A glutamate on a strand of the target, a DUF3850 domain-containing protein, lies where both chains of an antibody Fv meet it: VH rests an alanine against it, and VL pairs its charge with a lysine. The structures here are modeled and the outcomes computed, so every effect on binding is a prediction and not a measurement.

Target sequence: MEHFLKIQPQYFEEVRNGNKSFEIRKNDRDFKVGDTLYLQEYNPLAQEYTGEVVKREITYITNYAQQENYIVMAIV

Starting Fv: VH: QVQLVQSGAEVKKPGSSVKVSCKASGYTFAFGSMHWVRQAPGQGLEWIGVIRVLAGDTAYNQKFKGRATITADKSTSTAYMELSSLRSEDTAVYYCARLTAPSRRTPEYSAVWGQGTLVTVSS VL: QIQLTQSPSSLSASVGDRVTITCSASSSIIYIRWYQQKPGKAPKAWIYKTSNLASGVPSRFSGSGSGTDYTLTISSLQPEDFATYYCQQKSEDYLTFGGGTKVEIK

Structure prediction before any mutation:
Amino acid sequence: MEHFLKIQPQYFEEVRNGNKSFEIRKNDRDFKVGDTLYLQEYNPLAQEYTGEVVKREITYITNYAQQENYIVMAIV
Amino acid sequence: QVQLVQSGAEVKKPGSSVKVSCKASGYTFAFGSMHWVRQAPGQGLEWIGVIRVLAGDTAYNQKFKGRATITADKSTSTAYMELSSLRSEDTAVYYCARLTAPSRRTPEYSAVWGQGTLVTVSS
Amino acid sequence: QIQLTQSPSSLSASVGDRVTITCSASSSIIYIRWYQQKPGKAPKAWIYKTSNLASGVPSRFSGSGSGTDYTLTISSLQPEDFATYYCQQKSEDYLTFGGGTKVEIK
């Protein structure tokens, strides 16, 4: 399954450069291991996308030590 | 260089439909959004709606909801705006526009408009 | 939905005049954009993020404002500046445009 997510510029750069290999999200989209994430860089002050996108695959999911309805997804 | 090239002028009768095309080049079309804006003769700019091409979701000005349909074809890098149940007050120049926020790679706002498509609705 | 009211709707000015155009929002916004449009042409990006000039825009143009009140100023009007100027804001997915200000030669 493909998921299209907004990501703020400071986090986008860390995912793009390989420093950040995870996403913490409310599980409102039935995320599953093997799903594809399109992380779309989004400027919240402008309320507009930058036009930059990275594609990742979910490799692991856990809700350990998270607030209710939140998950941590490992991505590659 | 980003370019938006629109289809040619149309003359339509009241009650019919028009479909305007907007072919994009110079960026990854699938990752972008496309706005549609119209301008009646002697009038200001009026937003119709937007499509986010990658996810395929749309948003519309409530004035046009039910009559406007915005679509995109990734394989041809072309966005479309269809307006149905045309009336004389729909006579306008219709523009497509790509608006993007700054990023580290592109530090300025980008606002690129198509050349406009005149749609004339007359009996 | 936020409404933008531009003032004046038109003005006549001479080359060399200082021109100020205002844009008032019905509720507070963070940033305004400005476009220049000449007859028969698509609008051009002119000012973004309230005060930043788009590429190629002469330094005689400036933008300012905050909250609900924003301005575009031309310090010394030139012949090529006669056009219609639109303010614009974006709220969520919606674009809202001001009604425009036509700047004409006196």

Numbering runs sequentially along each chain. Binder residues carry VH or VL, and residues without a chain label belong to the target. The glutamate is E48, and its partners are VH A101 and VL K90. CDR-H3 also makes a backbone-to-backbone hydrogen bond with Y49, while CDR-H1 and CDR-H2 cover the hydrophobic F4, Y38 and V53. Each mutant is built on and compared with the template, the best design so far.

Mutant 1 is VH L99F, in CDR-H3, where the leucine only grazes E48 and Y49. Given this replacement, the binder will likely bind the target better. The phenylalanine touches the same pair just as lightly, but VL R33 gains a salt bridge with E48 and the VH P102 backbone gains a hydrogen bond to N43, while VH R104 leaves E13. The larger ring may act indirectly, settling the neighboring loops against the target. This mutant becomes the template.

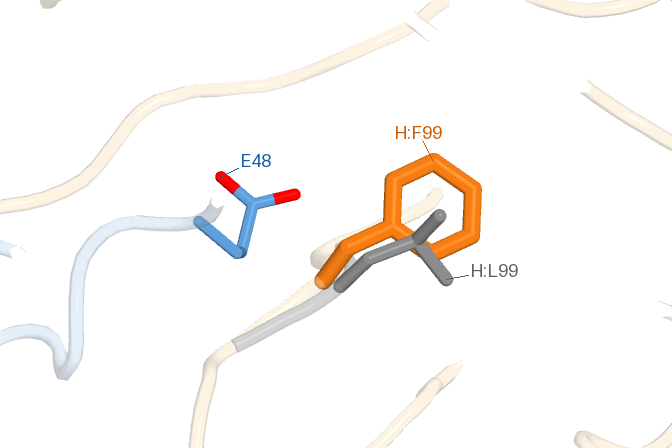
VH L99F beside target E48, with the old side chain in gray, the new one in orange and the target in blue. These views use one predicted model apiece and draw its polar contacts as dashes; the text counts only contacts that most of the models share.

Mutant 2 is VL R33N, in CDR-L1. The arginine forms the salt bridge with E48 and hydrogen bonds to the backbone of A46 and Q47. The predicted consequence is that binding worsens. Asparagine makes no lasting contact with the target, and the VH P102 bond to N43 goes too, although VH R104 regains E13 and VL Y31 meets A46. A short, neutral amide probably cannot supply the reach or the charge that lets arginine engage both backbone and carboxylate. The template keeps VL R33.

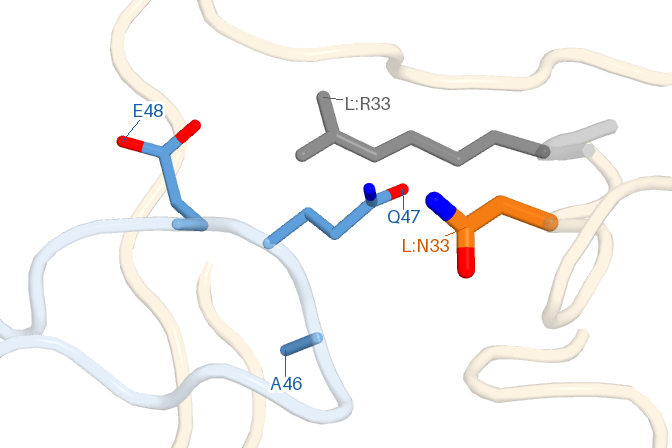
VL R33N with target A46, Q47 and E48.

Mutant 3 is VH T100Q, at a CDR-H3 threonine that lies against T50. The short version: likely worse binding. Glutamine keeps that contact and adds a hydrogen bond to the T50 backbone. Elsewhere, VH R104 reaches E13 and the VL K90 backbone bonds to Q47. These gains do not explain the result, though a long, flexible side chain may cost more to order than a compact, branched one. The threonine stays.

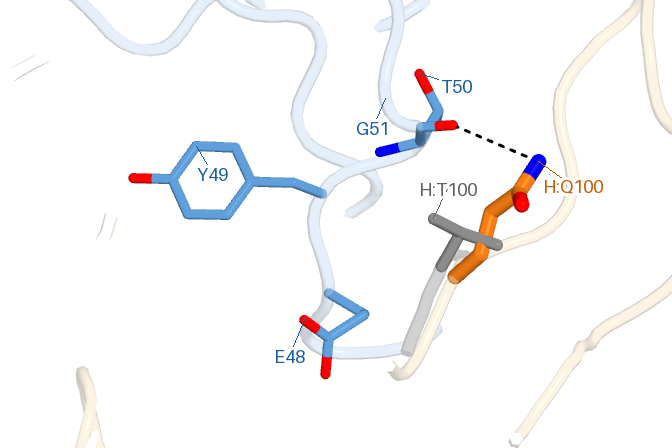
VH T100Q with target E48, Y49, T50 and G51.

Mutant 4 is VH A55F/P102Q. The CDR-H2 alanine sits against F4, and the CDR-H3 proline hydrogen bonds to N43 through its backbone. Modeled engagement of the target falls sharply. The Fv cannot be placed reliably, so there are no new contacts to read. Phenylalanine could crowd F4, or losing the proline could loosen CDR-H3, but the pair leaves those causes unresolved. Neither replacement is kept.

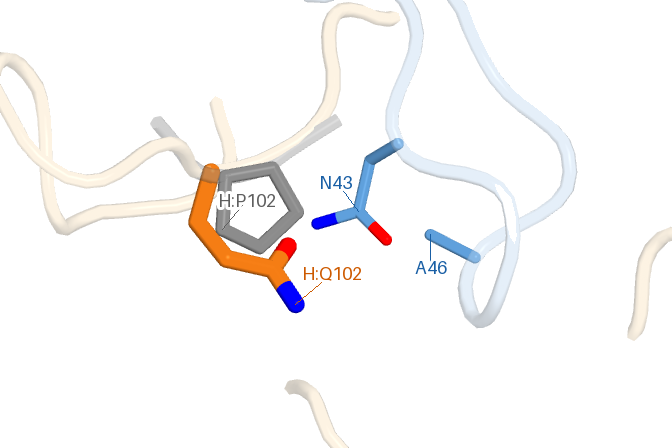
VH P102Q with target N43 and A46.

Mutant 5 is VL Y31I, at a CDR-L1 tyrosine that leans on L45 and Q47. If the binder takes on this replacement, its engagement will likely be enhanced. Isoleucine contacts A46 and Q47, VL K49 picks up A46, and VH R104 returns to E13. Removing the bulky ring plausibly lets the target loop around L45 and A46 sit more comfortably against VL. The template now carries VL I31 alongside VH F99.

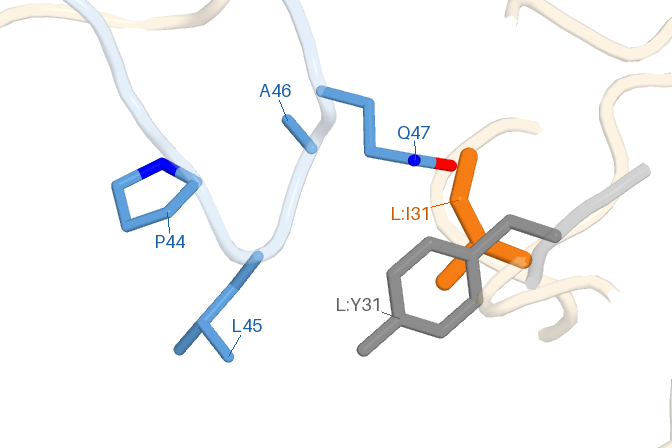
VL Y31I with target P44, L45, A46 and Q47.

Mutant 6 is VH R52S/VL K90R. The CDR-H2 arginine lies against Y49 and hydrogen bonds to it, and the CDR-L3 lysine contacts E48 and forms a salt bridge there. Given both replacements, the binder will likely bind about as well as before. VH S52 only brushes Q40, VL R90 keeps the E48 interactions and extends to Y49, and VH R105 meets E52. Conserving the positive charge beside E48 may be what matters, although a loss at one position could be masking a gain at the other. The template is unchanged.

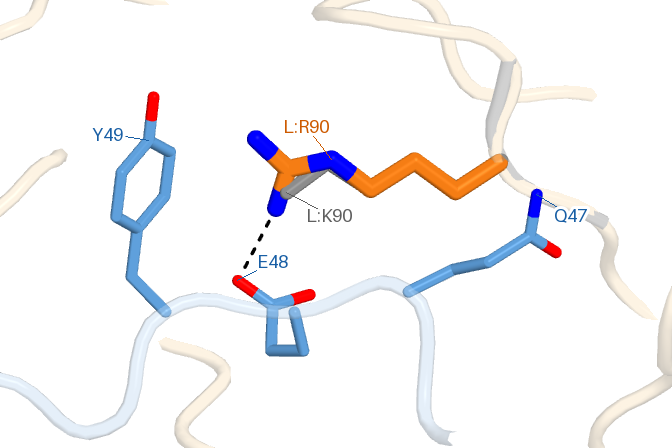
VL K90R with target Q47, E48 and Y49.

Mutant 7 is VL K49D, reversing the charge of a CDR-L2 lysine that rests on L45 and A46. The computed consequence is that binding holds. Aspartate retains only A46, and both the VL I31 contact with Q47 and the VL R33 bond to its backbone are lost. The lysine has no salt bridge to the target, which may be why the sign of the charge matters little. VL K49 remains in the template.

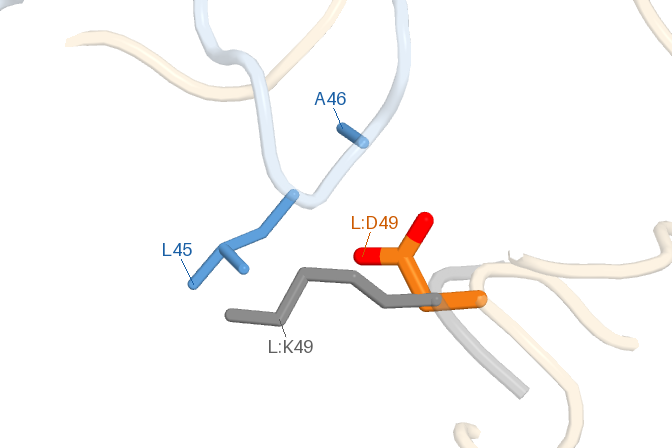
VL K49D with target L45 and A46.

Mutant 8 is VH F31L/P102Y. The CDR-H1 phenylalanine covers V53, and in this template the proline just skims N43 and T50. In short: likely far worse binding. The modeling yields no dependable arrangement of the complex. This mutant shares the loss of VH P102 with mutant 4, which suggests that the rigid proline helps shape CDR-H3. Each has a second replacement, however, so the proline's part is unproven. The template stands.

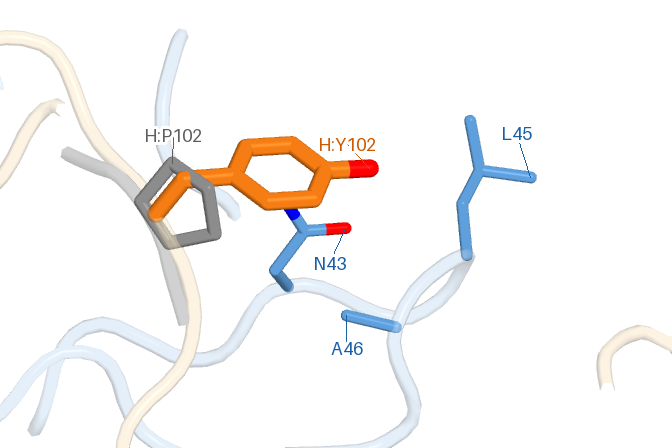
VH P102Y with target N43, L45 and A46.

Mutant 9 is VH A101Y. This CDR-H3 alanine nestles among N43, E48 and T50 while its backbone bonds to that of Y49. Predicted engagement drops steeply. Tyrosine preserves the backbone bond and contacts N43, A46 and E48, but VL I31 loses Q47, VL R33 loses its bond to the Q47 backbone, and VL K49 loses L45. The ring seems too large for this spot and may push the target loop away from VL. The alanine is retained.

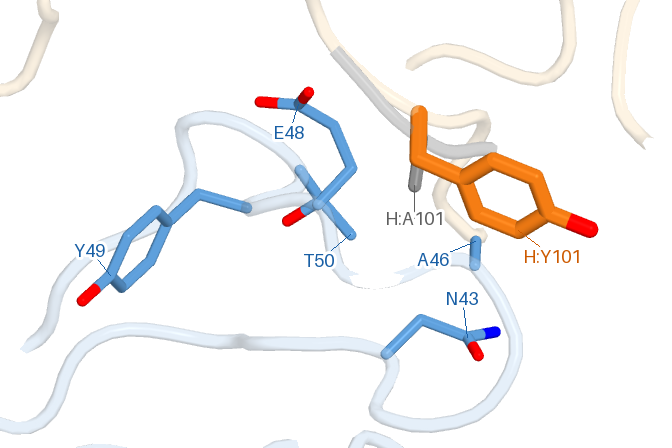
VH A101Y with target N43, A46, E48, Y49 and T50.

Mutant 10 is VH F31Y/G32S, in CDR-H1. The phenylalanine lies on V53, and the glycine has no consistent target contact. With this pair, engagement will likely be enhanced. Tyrosine stays on V53 and serine lightly touches G51. VH L54 spreads onto Q40 and V53, while VH A101 gives up T50. A snugger fit of CDR-H1 and CDR-H2 over the target's strands may account for the gain, which cannot be assigned to either replacement alone. Both enter the template.

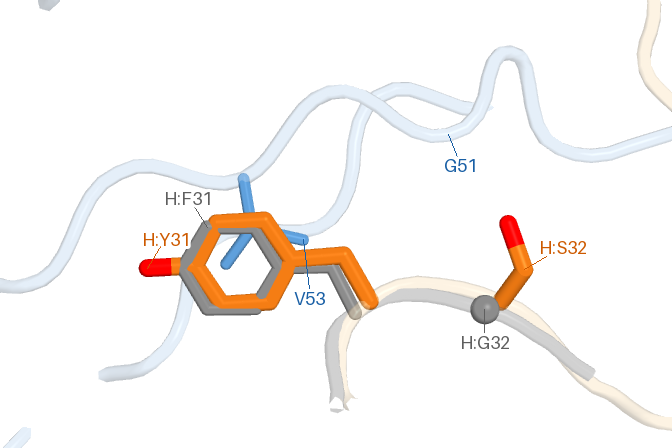
VH F31Y/G32S with target G51 and V53.

Mutant 11 is VL I31A, at the CDR-L1 isoleucine, which now contacts only Q47. Given alanine here, the binder will likely bind better. The new methyl group scarcely reaches L45, so added contact does not explain the result. Across tyrosine, isoleucine and alanine, the predictions improve as the side chain shrinks, suggesting that the target loop needs room here. VL A31 is carried forward.

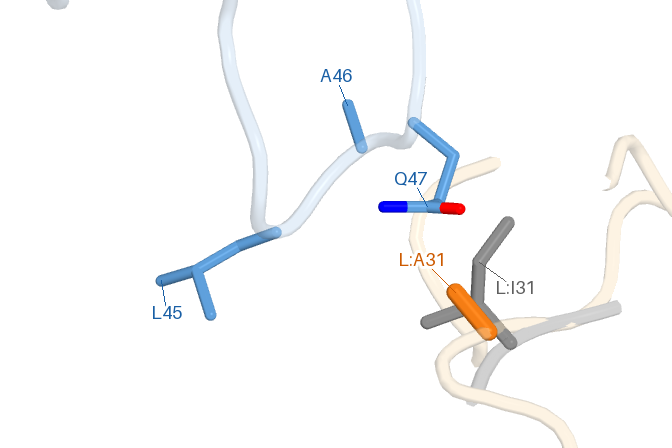
VL I31A with target L45, A46 and Q47.

Mutant 12 is VH S32I/A101G. The serine grazes G51, and the alanine rests on E48 and shares a backbone hydrogen bond with Y49. The expected consequence is that binding worsens. Isoleucine makes fuller contact with G51, and glycine keeps the Y49 bond but loses E48. The backbones of VH P102 and VL K90 gain bonds to N43 and Q47, respectively, and VH R104 leaves E13. Glycine may remove a useful methyl and slacken CDR-H3, or isoleucine may crowd CDR-H1; the effects cannot be separated. Neither replacement is adopted.

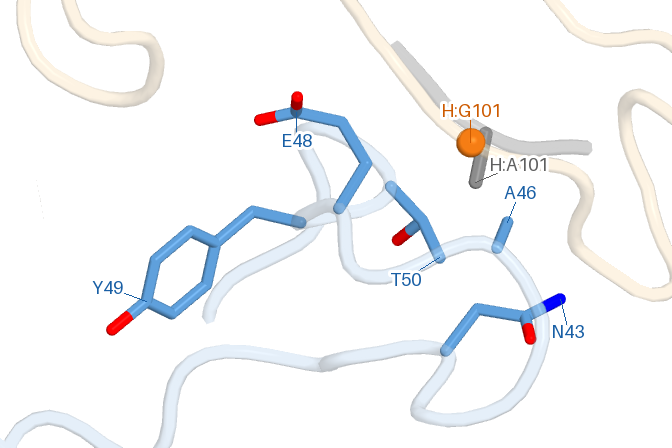
VH A101G with target N43, A46, E48, Y49 and T50.

Mutant 13 is VL K49L, at the CDR-L2 lysine lying across L45 and A46. The short version: likely worse binding. Leucine holds only L45, and the VL K90 backbone gains a bond to Q47. Since aspartate is tolerated in mutant 7, losing the positive charge is an unlikely cause. The position may instead prefer a polar side chain or contact with A46, both of which lysine and aspartate offer. The template keeps its lysine.

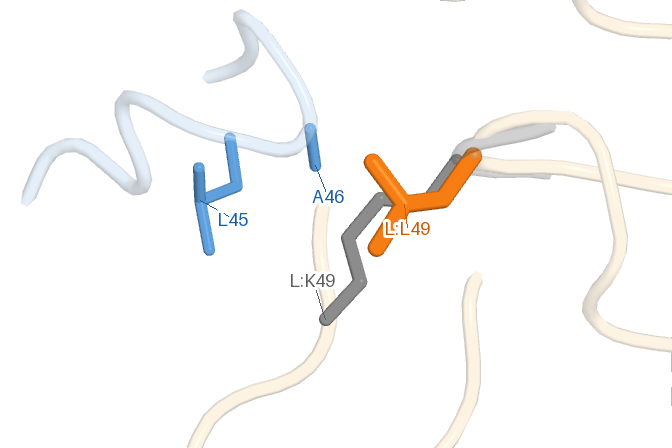
VL K49L with target L45 and A46.

Mutant 14 is VH Y31V, at the CDR-H1 tyrosine covering V53. Modeled engagement of the target wanes. Valine still touches V53, so the contacts alone do not explain the drop. A small branched side chain probably buries less of this surface than an aromatic ring does. VH Y31 stays.

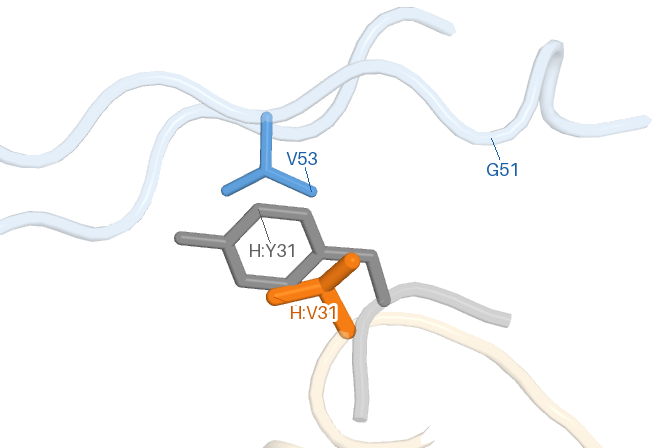
VH Y31V with target G51 and V53.

Mutant 15 is VH R52S alone, at the CDR-H2 arginine, which in this template makes only glancing contact with Y49. If the binder takes on serine, its engagement will likely be preserved. The serine finds no stable partner on the target. Together with mutant 6, this suggests that the arginine contributes little. The template is unchanged.

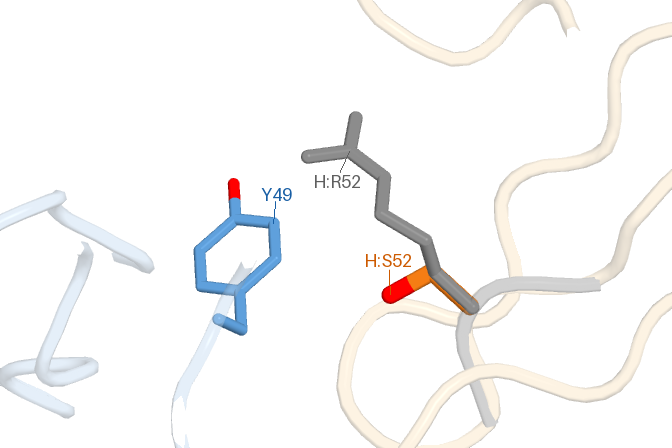
VH R52S with target Y49.

The best design of the series is mutant 11, which differs from the start by VH F31Y/G32S/L99F and VL Y31A. It is predicted to bind far better than the starting Fv, and its interface is modeled with confidence.

Its sequence: VH: QVQLVQSGAEVKKPGSSVKVSCKASGYTFAYSSMHWVRQAPGQGLEWIGVIRVLAGDTAYNQKFKGRATITADKSTSTAYMELSSLRSEDTAVYYCARFTAPSRRTPEYSAVWGQGTLVTVSS VL: QIQLTQSPSSLSASVGDRVTITCSASSSIIAIRWYQQKPGKAPKAWIYKTSNLASGVPSRFSGSGSGTDYTLTISSLQPEDFATYYCQQKSEDYLTFGGGTKVEIK

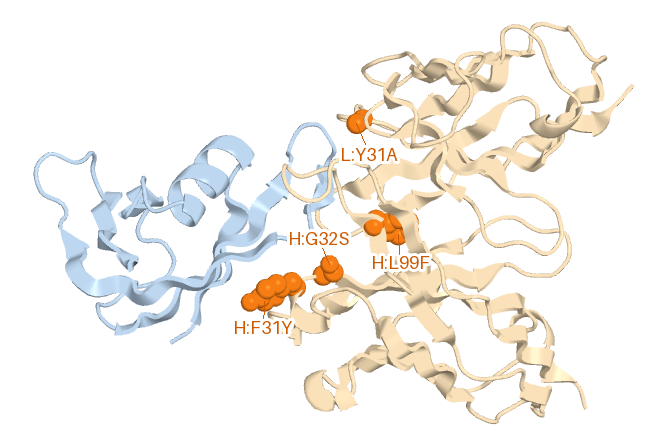
The whole final complex, with the target in pale blue, the binder in pale orange and the side chains that differ from the start as orange spheres.

Against this target, the predictions favor positive charge around E48. VL R33 supplies a salt bridge and bonds to the backbone of A46 and Q47, while VL 90 supplies another salt bridge, with lysine or, in the one paired mutant, arginine. In CDR-H3 they favor phenylalanine at VH 99, which lies against E48 in the final model, threonine at VH 100 against T50, and a small alanine at VH 101, where the backbone pairs with Y49. VH R104 and VH R105 add salt bridges to E13 and E52, though neither is varied and VH R105 also sits near the like-charged R16.

Over the strands, the favored design puts an aromatic ring at VH 31 on V53, with serine next to it, and has VH L54 and VH A55 covering the patch around F4. Beside L45 and A46, the predictions favor a small side chain at VL 31 and a polar one at VL 49, while VH 52 appears permissive. They disfavor bulk at VH 101 or VL 31, asparagine at VL 33, glutamine at VH 100, leucine at VL 49 and valine at VH 31. On the less certain evidence of double mutants, they also favor leaving VH P102 in place.